# Fitting a nanobody to an L7A family ribosomal protein

A surface that mixes charged, polar and hydrophobic side chains poses a chemical problem: a binder must cover the greasy parts without burying polar groups that have no partner. This site, formed by helices and loops of an L7A family ribosomal protein from Lactobacillus, is such a surface. The binder is a nanobody with three variable loops, CDR1, CDR2 and CDR3.

Target sequence: MQNRQKALNLIGLSQKAGKLVSGFEIVSISVKAKKVKLIILAQDAQTDTTAKITKIGKQNNVSVITEFNSSEISQAIGKKRKVLGITDTGFGKALLQKIKEGV

Starting nanobody: QVQLQESGGGLVQAGGSLRLSCAASGRTSGIAYMGWFRQAPGKEREFVAAIIRYGGITNYADSVKGRFTISRDNAKNTVYLQMNSLKPEDTAVYYCAANYAIGDLDNADYWGQGTQVTVSS

Here is the predicted structure of the unmutated complex.
Amino acid sequence: MQNRQKALNLIGLSQKAGKLVSGFEIVSISVKAKKVKLIILAQDAQTDTTAKITKIGKQNNVSVITEFNSSEISQAIGKKRKVLGITDTGFGKALLQKIKEGV
Amino acid sequence: QVQLQESGGGLVQAGGSLRLSCAASGRTSGIAYMGWFRQAPGKEREFVAAIIRYGGITNYADSVKGRFTISRDNAKNTVYLQMNSLKPEDTAVYYCAANYAIGDLDNADYWGQGTQVTVSS
Repeated sequence: MQNRQKALNLIGLSQKAGKLVSGFEIVSISVKAKKVKLIILAQDAQTDTTAKITKIGKQNNVSVITEFNSSEISQAIGKKRKVLGITDTGFGKALLQKIKEGV
Repeated sequence: QVQLQESGGGLVQAGGSLRLSCAASGRTSGIAYMGWFRQAPGKEREFVAAIIRYGGITNYADSVKGRFTISRDNAKNTVYLQMNSLKPEDTAVYYCAANYAIGDLDNADYWGQGTQVTVSS
């Protein structure tokens, strides 16, 4: 199994564990409430969405990754979403580390 | 691993222009954010400009706004810094930096070796 698929599986596991929120509005609220530890932004998100989410992340000191497109995200979580938030520090750190190792 | 290779530095008269390039190689697929820092002798490294790899969002230090333009070529995994209206105070070693997450580029995952830019009066 390639590292890319392992990272996507980790996103799926975070959803099954109840440690993931999805959708622009819910993620934005959850980031401002300090519940989100890592933001996942689809590569193919519109420029306006990208600008808004990166601003919210910067203002709240939450990192944003852009490794995956919305098709990959949809397959991993079973929903069509362009913005996700991992709410658990362990899952967030594990995903970022996996990306740093190469996907 | 990712390697960053800067080029395009040199000596230029005040008021002149230079274009820096930073080519990323290796496992580049996860890089979300690239940018430039500079360090003059005896000074701390300072932020110059950064660009999100997807979506085209840029950020600039106030000291270079309107004079420098950062851009990218994702097919070549290359980021460019067009430096216009150069001043002697722009003299520095310019470092390329790359990060897997949009956020704190000061503690970037990868750094280039730097390219010297010298602006004469």

All structures here are computed, and effects on binding are inferred from those models rather than measured. Residues are numbered sequentially along each chain, not by an antibody scheme. Each round makes one mutation in the parent sequence, the best nanobody up to that point.

## CDR1 and CDR3 at the target's C-terminal end

Would R27H, in CDR1, tighten or loosen the grip on the target? Neither, the model suggests. The arginine hydrogen-bonds to the backbone of target E101. Histidine instead rests against target G102 and V103 and bonds to the V103 backbone, while binder A32 gains contact with target T66. One hold on the target's tail seems about as useful as another, and R27 stays.

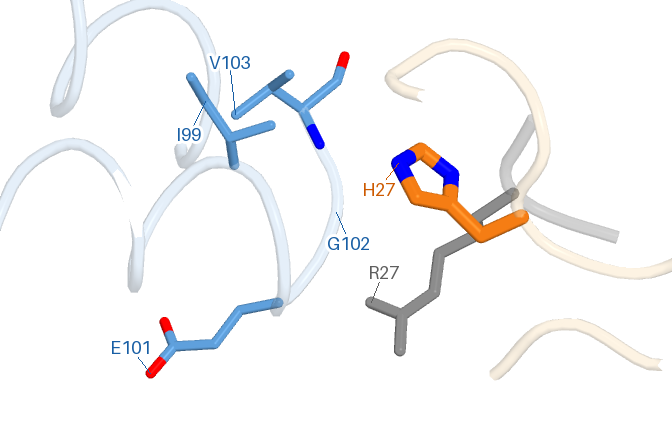
R27H near target E101, G102 and V103, with the old side chain gray, the new one orange and the target's residues blue. Only one of the repeated predictions is pictured each time, with dashes for its possible hydrogen bonds; some don't hold up in repeat predictions, and the text doesn't count them.

Should G30E, also in CDR1, bind worse than the parent sequence? Yes, it is predicted to, and it is set aside. The glycine's backbone hydrogen-bonds to target E67, whereas the glutamate variant cannot be placed reliably on the target. Added bulk and a negative charge beside E67 are both plausible causes.

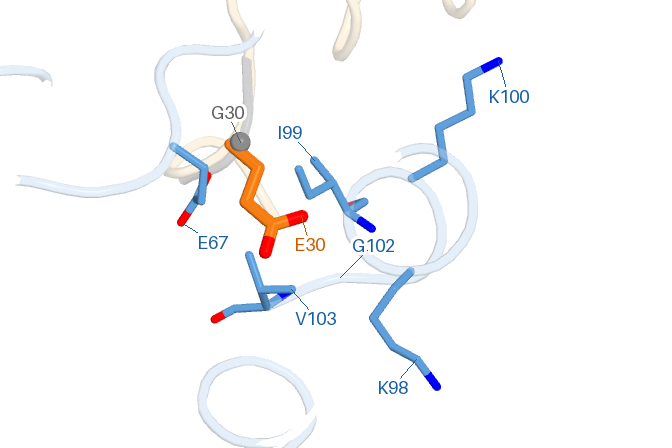
G30E laid onto the earlier design's pose, near target E67, I99 and V103.

What does G30K do to affinity? It reduces predicted affinity, so glycine stays. Lysine could in principle pair with target E67, but the glycine's backbone bond gives way to another uncertain binding arrangement. Since both charges fare poorly, side-chain size is the likelier problem.

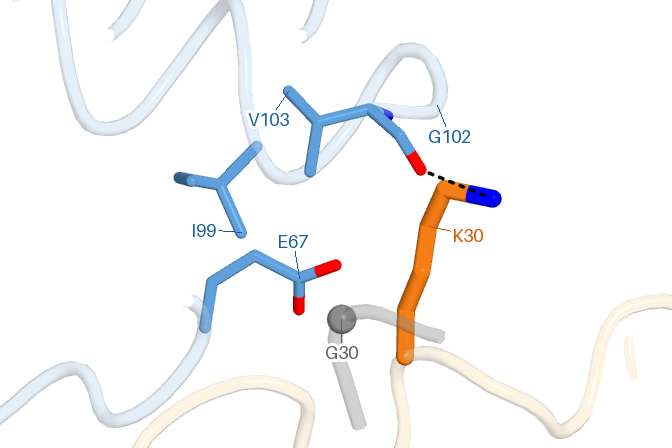
G30K near target E67, I99, G102 and V103.

Would R27K strengthen or weaken the hold? Probably neither, by the prediction. Lysine keeps the positive charge but only grazes target E101, losing the arginine's hydrogen bond to that backbone. The bond appears dispensable, and the parent sequence is unchanged.

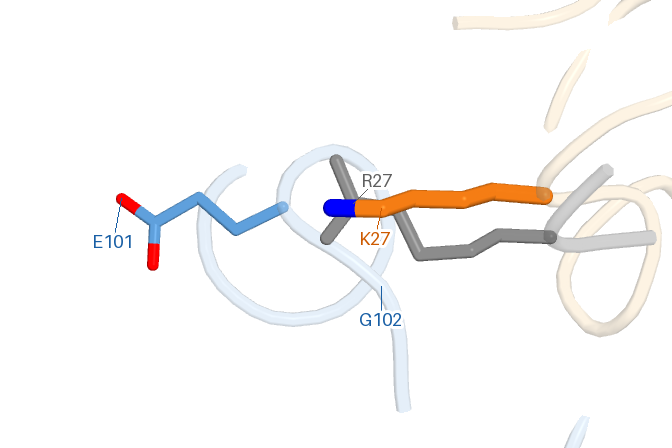
R27K beside target E101 and G102.

Is the Y100T variant, altered in CDR3, expected to bind worse? Yes, and it is dropped. The binder's tyrosine lies against target I99 and K100, where a ring can cover both a branched hydrocarbon and a lysine's carbon chain. With threonine, no dependable pose emerges, perhaps because it is too short to span that patch.

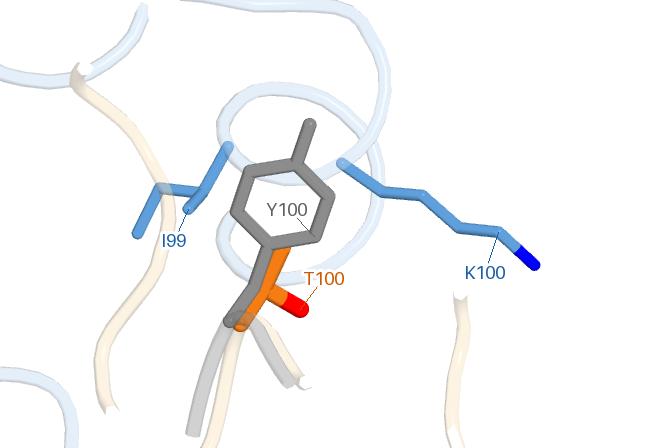
Y100T beside target I99 and K100.

## CDR1 and CDR2 around target T54, K58 and E67

How does Y33E, in CDR1, affect affinity? It raises the computed affinity and enters the parent sequence. The tyrosine has no consistent contact with the target, while glutamate comes just within reach of target K58. Binder Y54 also gains a hydrogen bond to target Q43. Attraction between opposite charges may contribute, although the contact with K58 is light in this model.

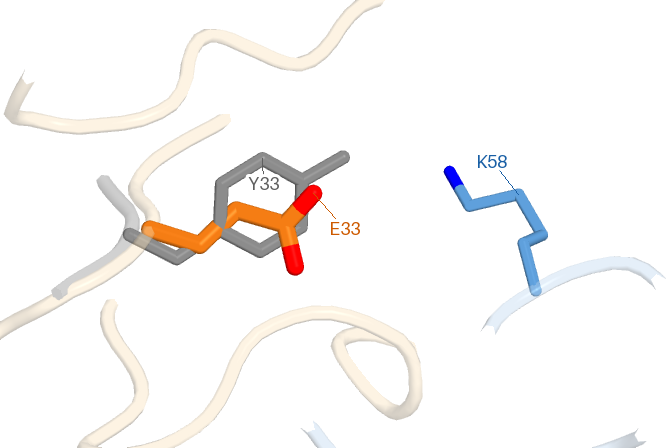
Y33E near target K58.

Would G30S tighten or loosen the grip? Tighten it, according to the model, and the mutation is carried forward. In the current parent sequence, the glycine only brushes target E67. Serine hydrogen-bonds to it, and binder R27 gains a bond to the backbone of target K100. A hydroxyl on a very short side chain seems to supply a donor without crowding the site.

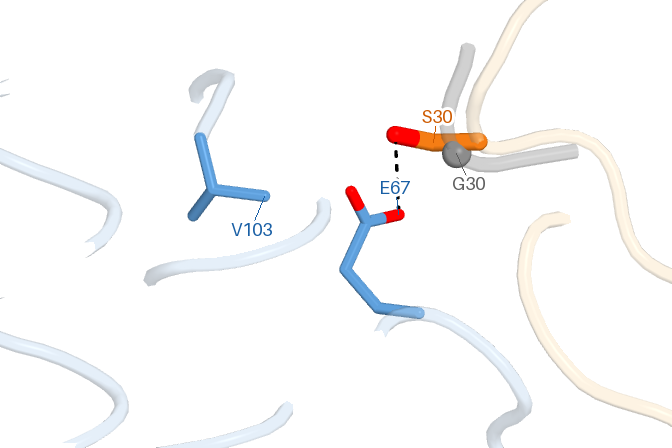
G30S near target E67 and V103.

Should S30R bind worse than the parent sequence? Yes, the prediction is weaker binding, so serine remains. Arginine turns the hydrogen bond with target E67 into a salt bridge, but binder R27 loses its bond to the target K100 backbone and its packing against target G102. The long side chain may disturb its neighbor: an attractive new contact can cost more than it brings.

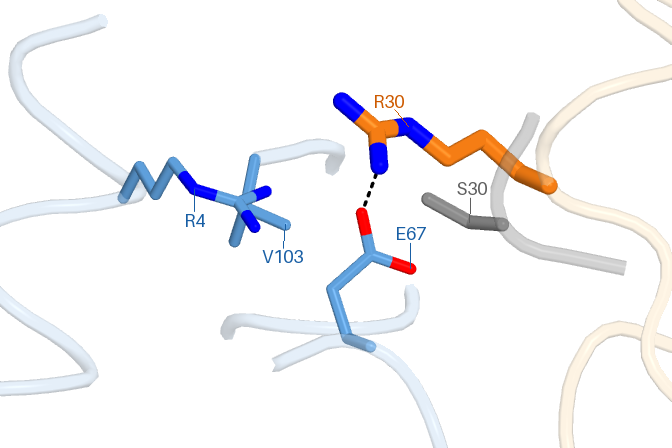
S30R among target R4, E67 and V103.

What does I52T, in CDR2, do to affinity? It raises predicted affinity greatly and joins the parent sequence. Isoleucine lightly touches target T50 and T54, and threonine just skims T54, while binder I57 gains packing against T54. The smaller residue may let CDR2 settle onto the helix, though these modest contact changes do not explain so large a gain.

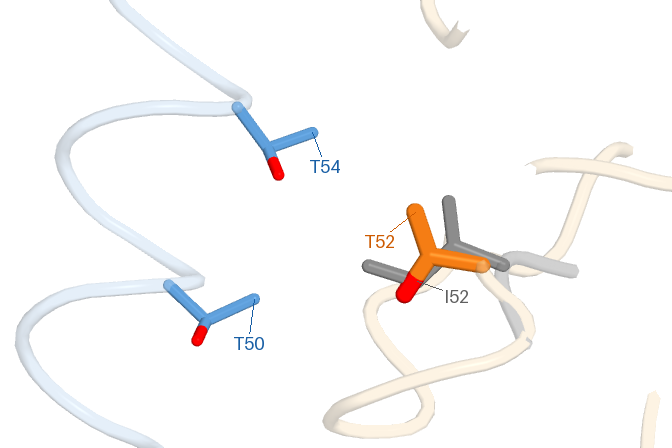
I52T beside target T50 and T54.

Would R27D firm up or slacken the hold? Slacken it sharply, in the model, so arginine stays. R27 now packs against target G102, which aspartate scarcely reaches. Given that histidine and lysine are tolerated in an earlier parent sequence, negative charge may be the trouble, since the target's tail carries E101 and ends in a carboxylate. Aspartate's short reach could also matter.

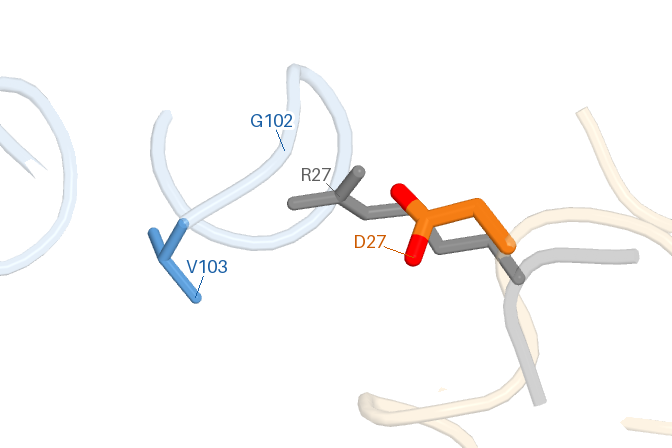
R27D near target G102 and V103.

Is S30N expected to bind worse? Yes, and it is not kept. Serine's hydrogen bond to target E67 gives way to glancing contacts with E67, I99 and G102, although binder R27 gains a bond to the backbone of target E101. Asparagine can donate hydrogen bonds too, but its larger amide apparently fits the space less well.

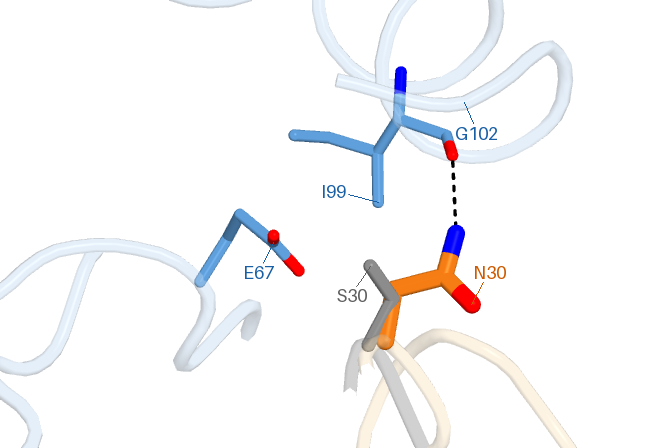
S30N near target E67, I99 and G102.

## Around target V64 and the flanking helices

What happens to affinity with I102H, in CDR3? The computed affinity falls steeply, and isoleucine is retained. The binder's I102 packs against target V64, and their backbones hydrogen-bond. Histidine preserves both interactions and adds packing and a hydrogen bond with target T54, yet binder I57 loses contact with target T50. A flat, polar ring may suit this spot poorly and displace CDR2, despite its extra contacts.

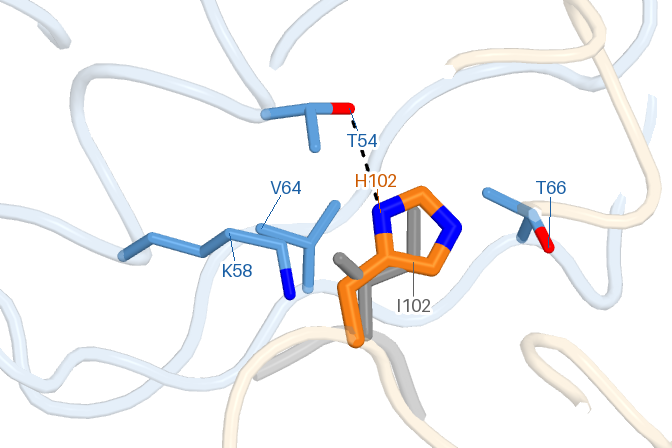
I102H among target T54, K58, V64 and T66.

Would A50Y, in CDR2, tighten or loosen the grip? Likely neither, as modelled. Alanine is only just in touch with target K58, whereas tyrosine packs against both T54 and K58. Binder I102 also gains packing on K58, and the backbone of binder G103 hydrogen-bonds to that lysine. The contacts do not reveal why this brings no clear benefit, and A50 stays.

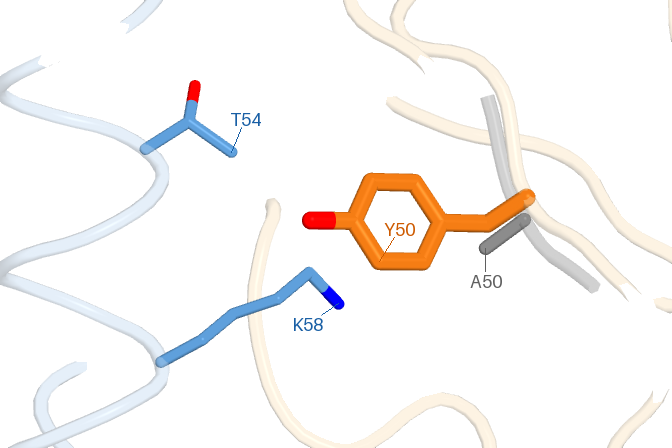
A50Y beside target T54 and K58.

Should Y100F bind worse than the parent sequence? No, it is predicted to bind about as well. Phenylalanine lies against target I99 and K100 just as tyrosine does, which suggests that the ring does the work and the hydroxyl is optional. With no clear gain, the binder keeps Y100.

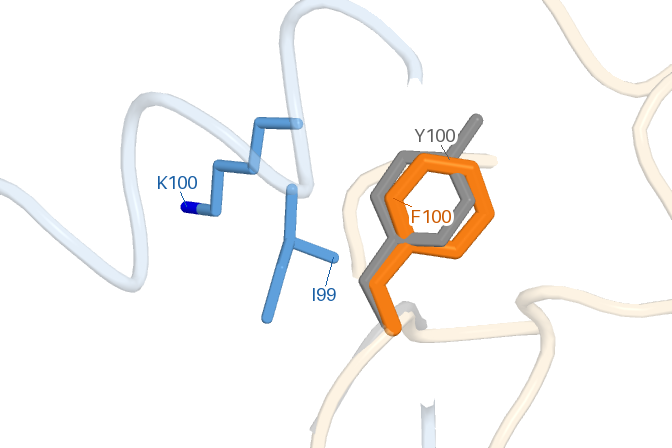
Y100F against target I99 and K100.

What does E33R do to affinity? It reduces predicted affinity severely, so glutamate remains. In the present parent sequence, E33 forms a salt bridge with target K58, while arginine finds no lasting partner. Binder I57 also loses its packing on target T54, and binder D109 its salt bridge with target K100. Repulsion from K58 probably unsettles the wider interface, consistent with an acid outperforming both tyrosine and arginine here.

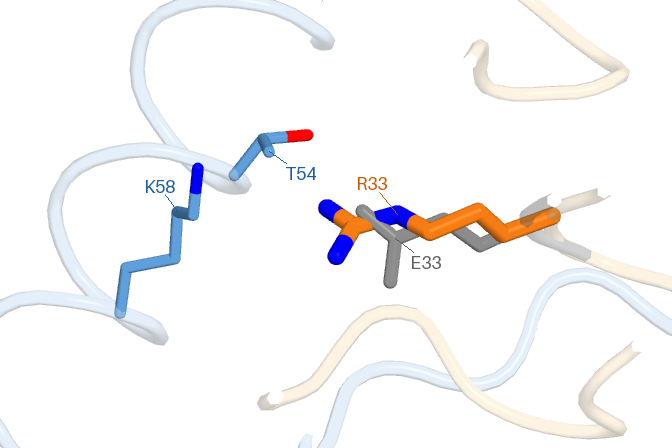
E33R near target T54 and K58.

Would I102S strengthen or weaken the hold? Weaken it greatly, the model indicates, and it is discarded. Serine keeps the backbone hydrogen bond with target V64 but loses isoleucine's packing against it, and binder I57 again loses contact with target T50. Together with the histidine result, this suggests that the backbone bond is insufficient without a well-fitting hydrophobic side chain.

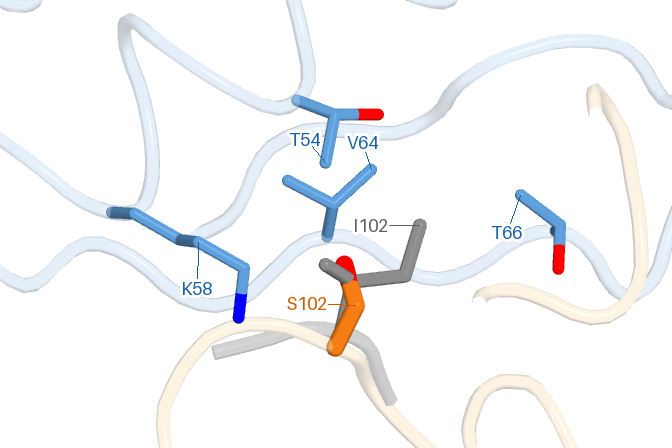
I102S among target T54, K58, V64 and T66.

Is Y100G expected to bind worse? Yes, much worse, so tyrosine stays. The ring's packing against target I99 and K100 shrinks to faint contact with target I65 and I99. A new hydrogen bond from binder N59 to target K58 does not compensate. As with threonine, the likely cost is an uncovered hydrophobic patch, and glycine may also make CDR3 more flexible.

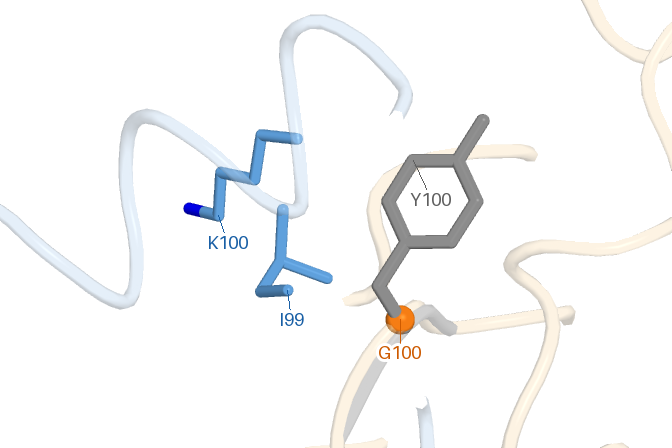
Y100G near target I99 and K100.

How does D104N, in CDR3, change affinity? It leaves the computed affinity about where it was, and is not adopted. Aspartate only grazes target S63, and asparagine makes no persistent contact. This position seems peripheral enough that removing its charge matters little.

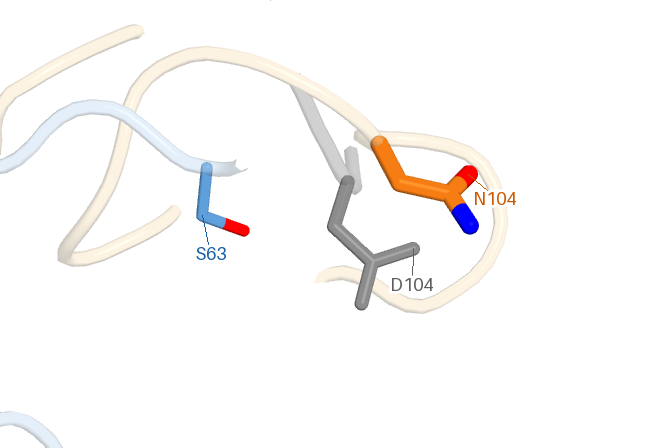
D104N near target S63.

Would S30L, back in CDR1, tighten or loosen the grip? Loosen it considerably, by the prediction, so serine is kept. Leucine cannot make serine's hydrogen bond to target E67 and merely brushes target I99, G102 and V103. Binder R27 also loses its packing against target G102. Every residue larger than serine tried here fares poorly, whether charged, polar or greasy, which points to limited room.

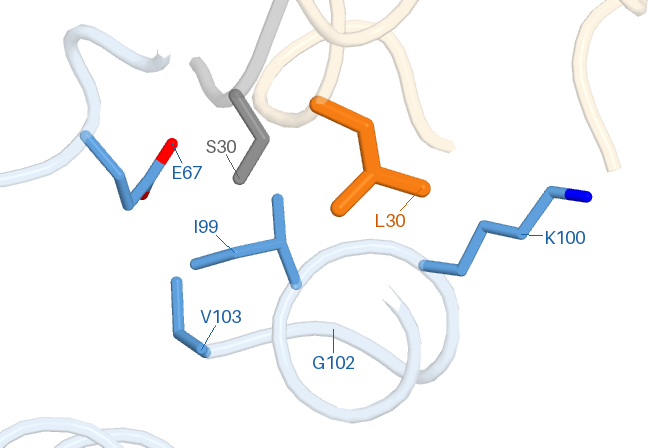
S30L near target E67, I99, G102 and V103.

## The interface as a whole

The best design overall carries G30S, Y33E and I52T. It is predicted to bind far better than the starting nanobody, and its interface is modelled with confidence.

Final nanobody: QVQLQESGGGLVQAGGSLRLSCAASGRTSSIAEMGWFRQAPGKEREFVAAITRYGGITNYADSVKGRFTISRDNAKNTVYLQMNSLKPEDTAVYYCAANYAIGDLDNADYWGQGTQVTVSS

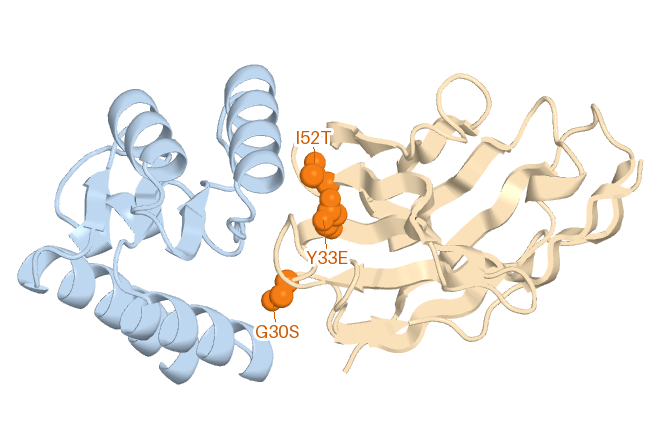
The final complex, with the target pale blue, the binder pale orange and the side chains changed from the start shown as orange spheres.

The predictions favor a hydrophobic hold from CDR3. Binder position 100 calls for an aromatic ring, tyrosine or phenylalanine, against target I99 and K100. Position 102 does best with isoleucine, which packs against target V64 while their backbones hydrogen-bond.

In CDR1, they favor serine at position 30 to bond with target E67, and glutamate at 33 to pair with target K58. Position 27 appears more forgiving, with histidine and lysine each matching arginine in the starting design. In CDR2, threonine is strongly preferred to isoleucine at position 52, near target T54.

The modelled interface also includes binder Y54 against target Q43 and T66, binder I57 along target T50, A51 and T54, and a salt bridge from binder D109 to target K100. These binder residues are never mutated, so their individual worth is untested.

On the binder, the predictions argue against anything larger than serine at 30, aspartate at 27, arginine at 33, small residues at 100 and polar replacements at 102. Extra contacts alone, as with A50Y and I102H, do not ensure better predicted binding; this target appears to favor side chains that fit without disturbing their neighbors.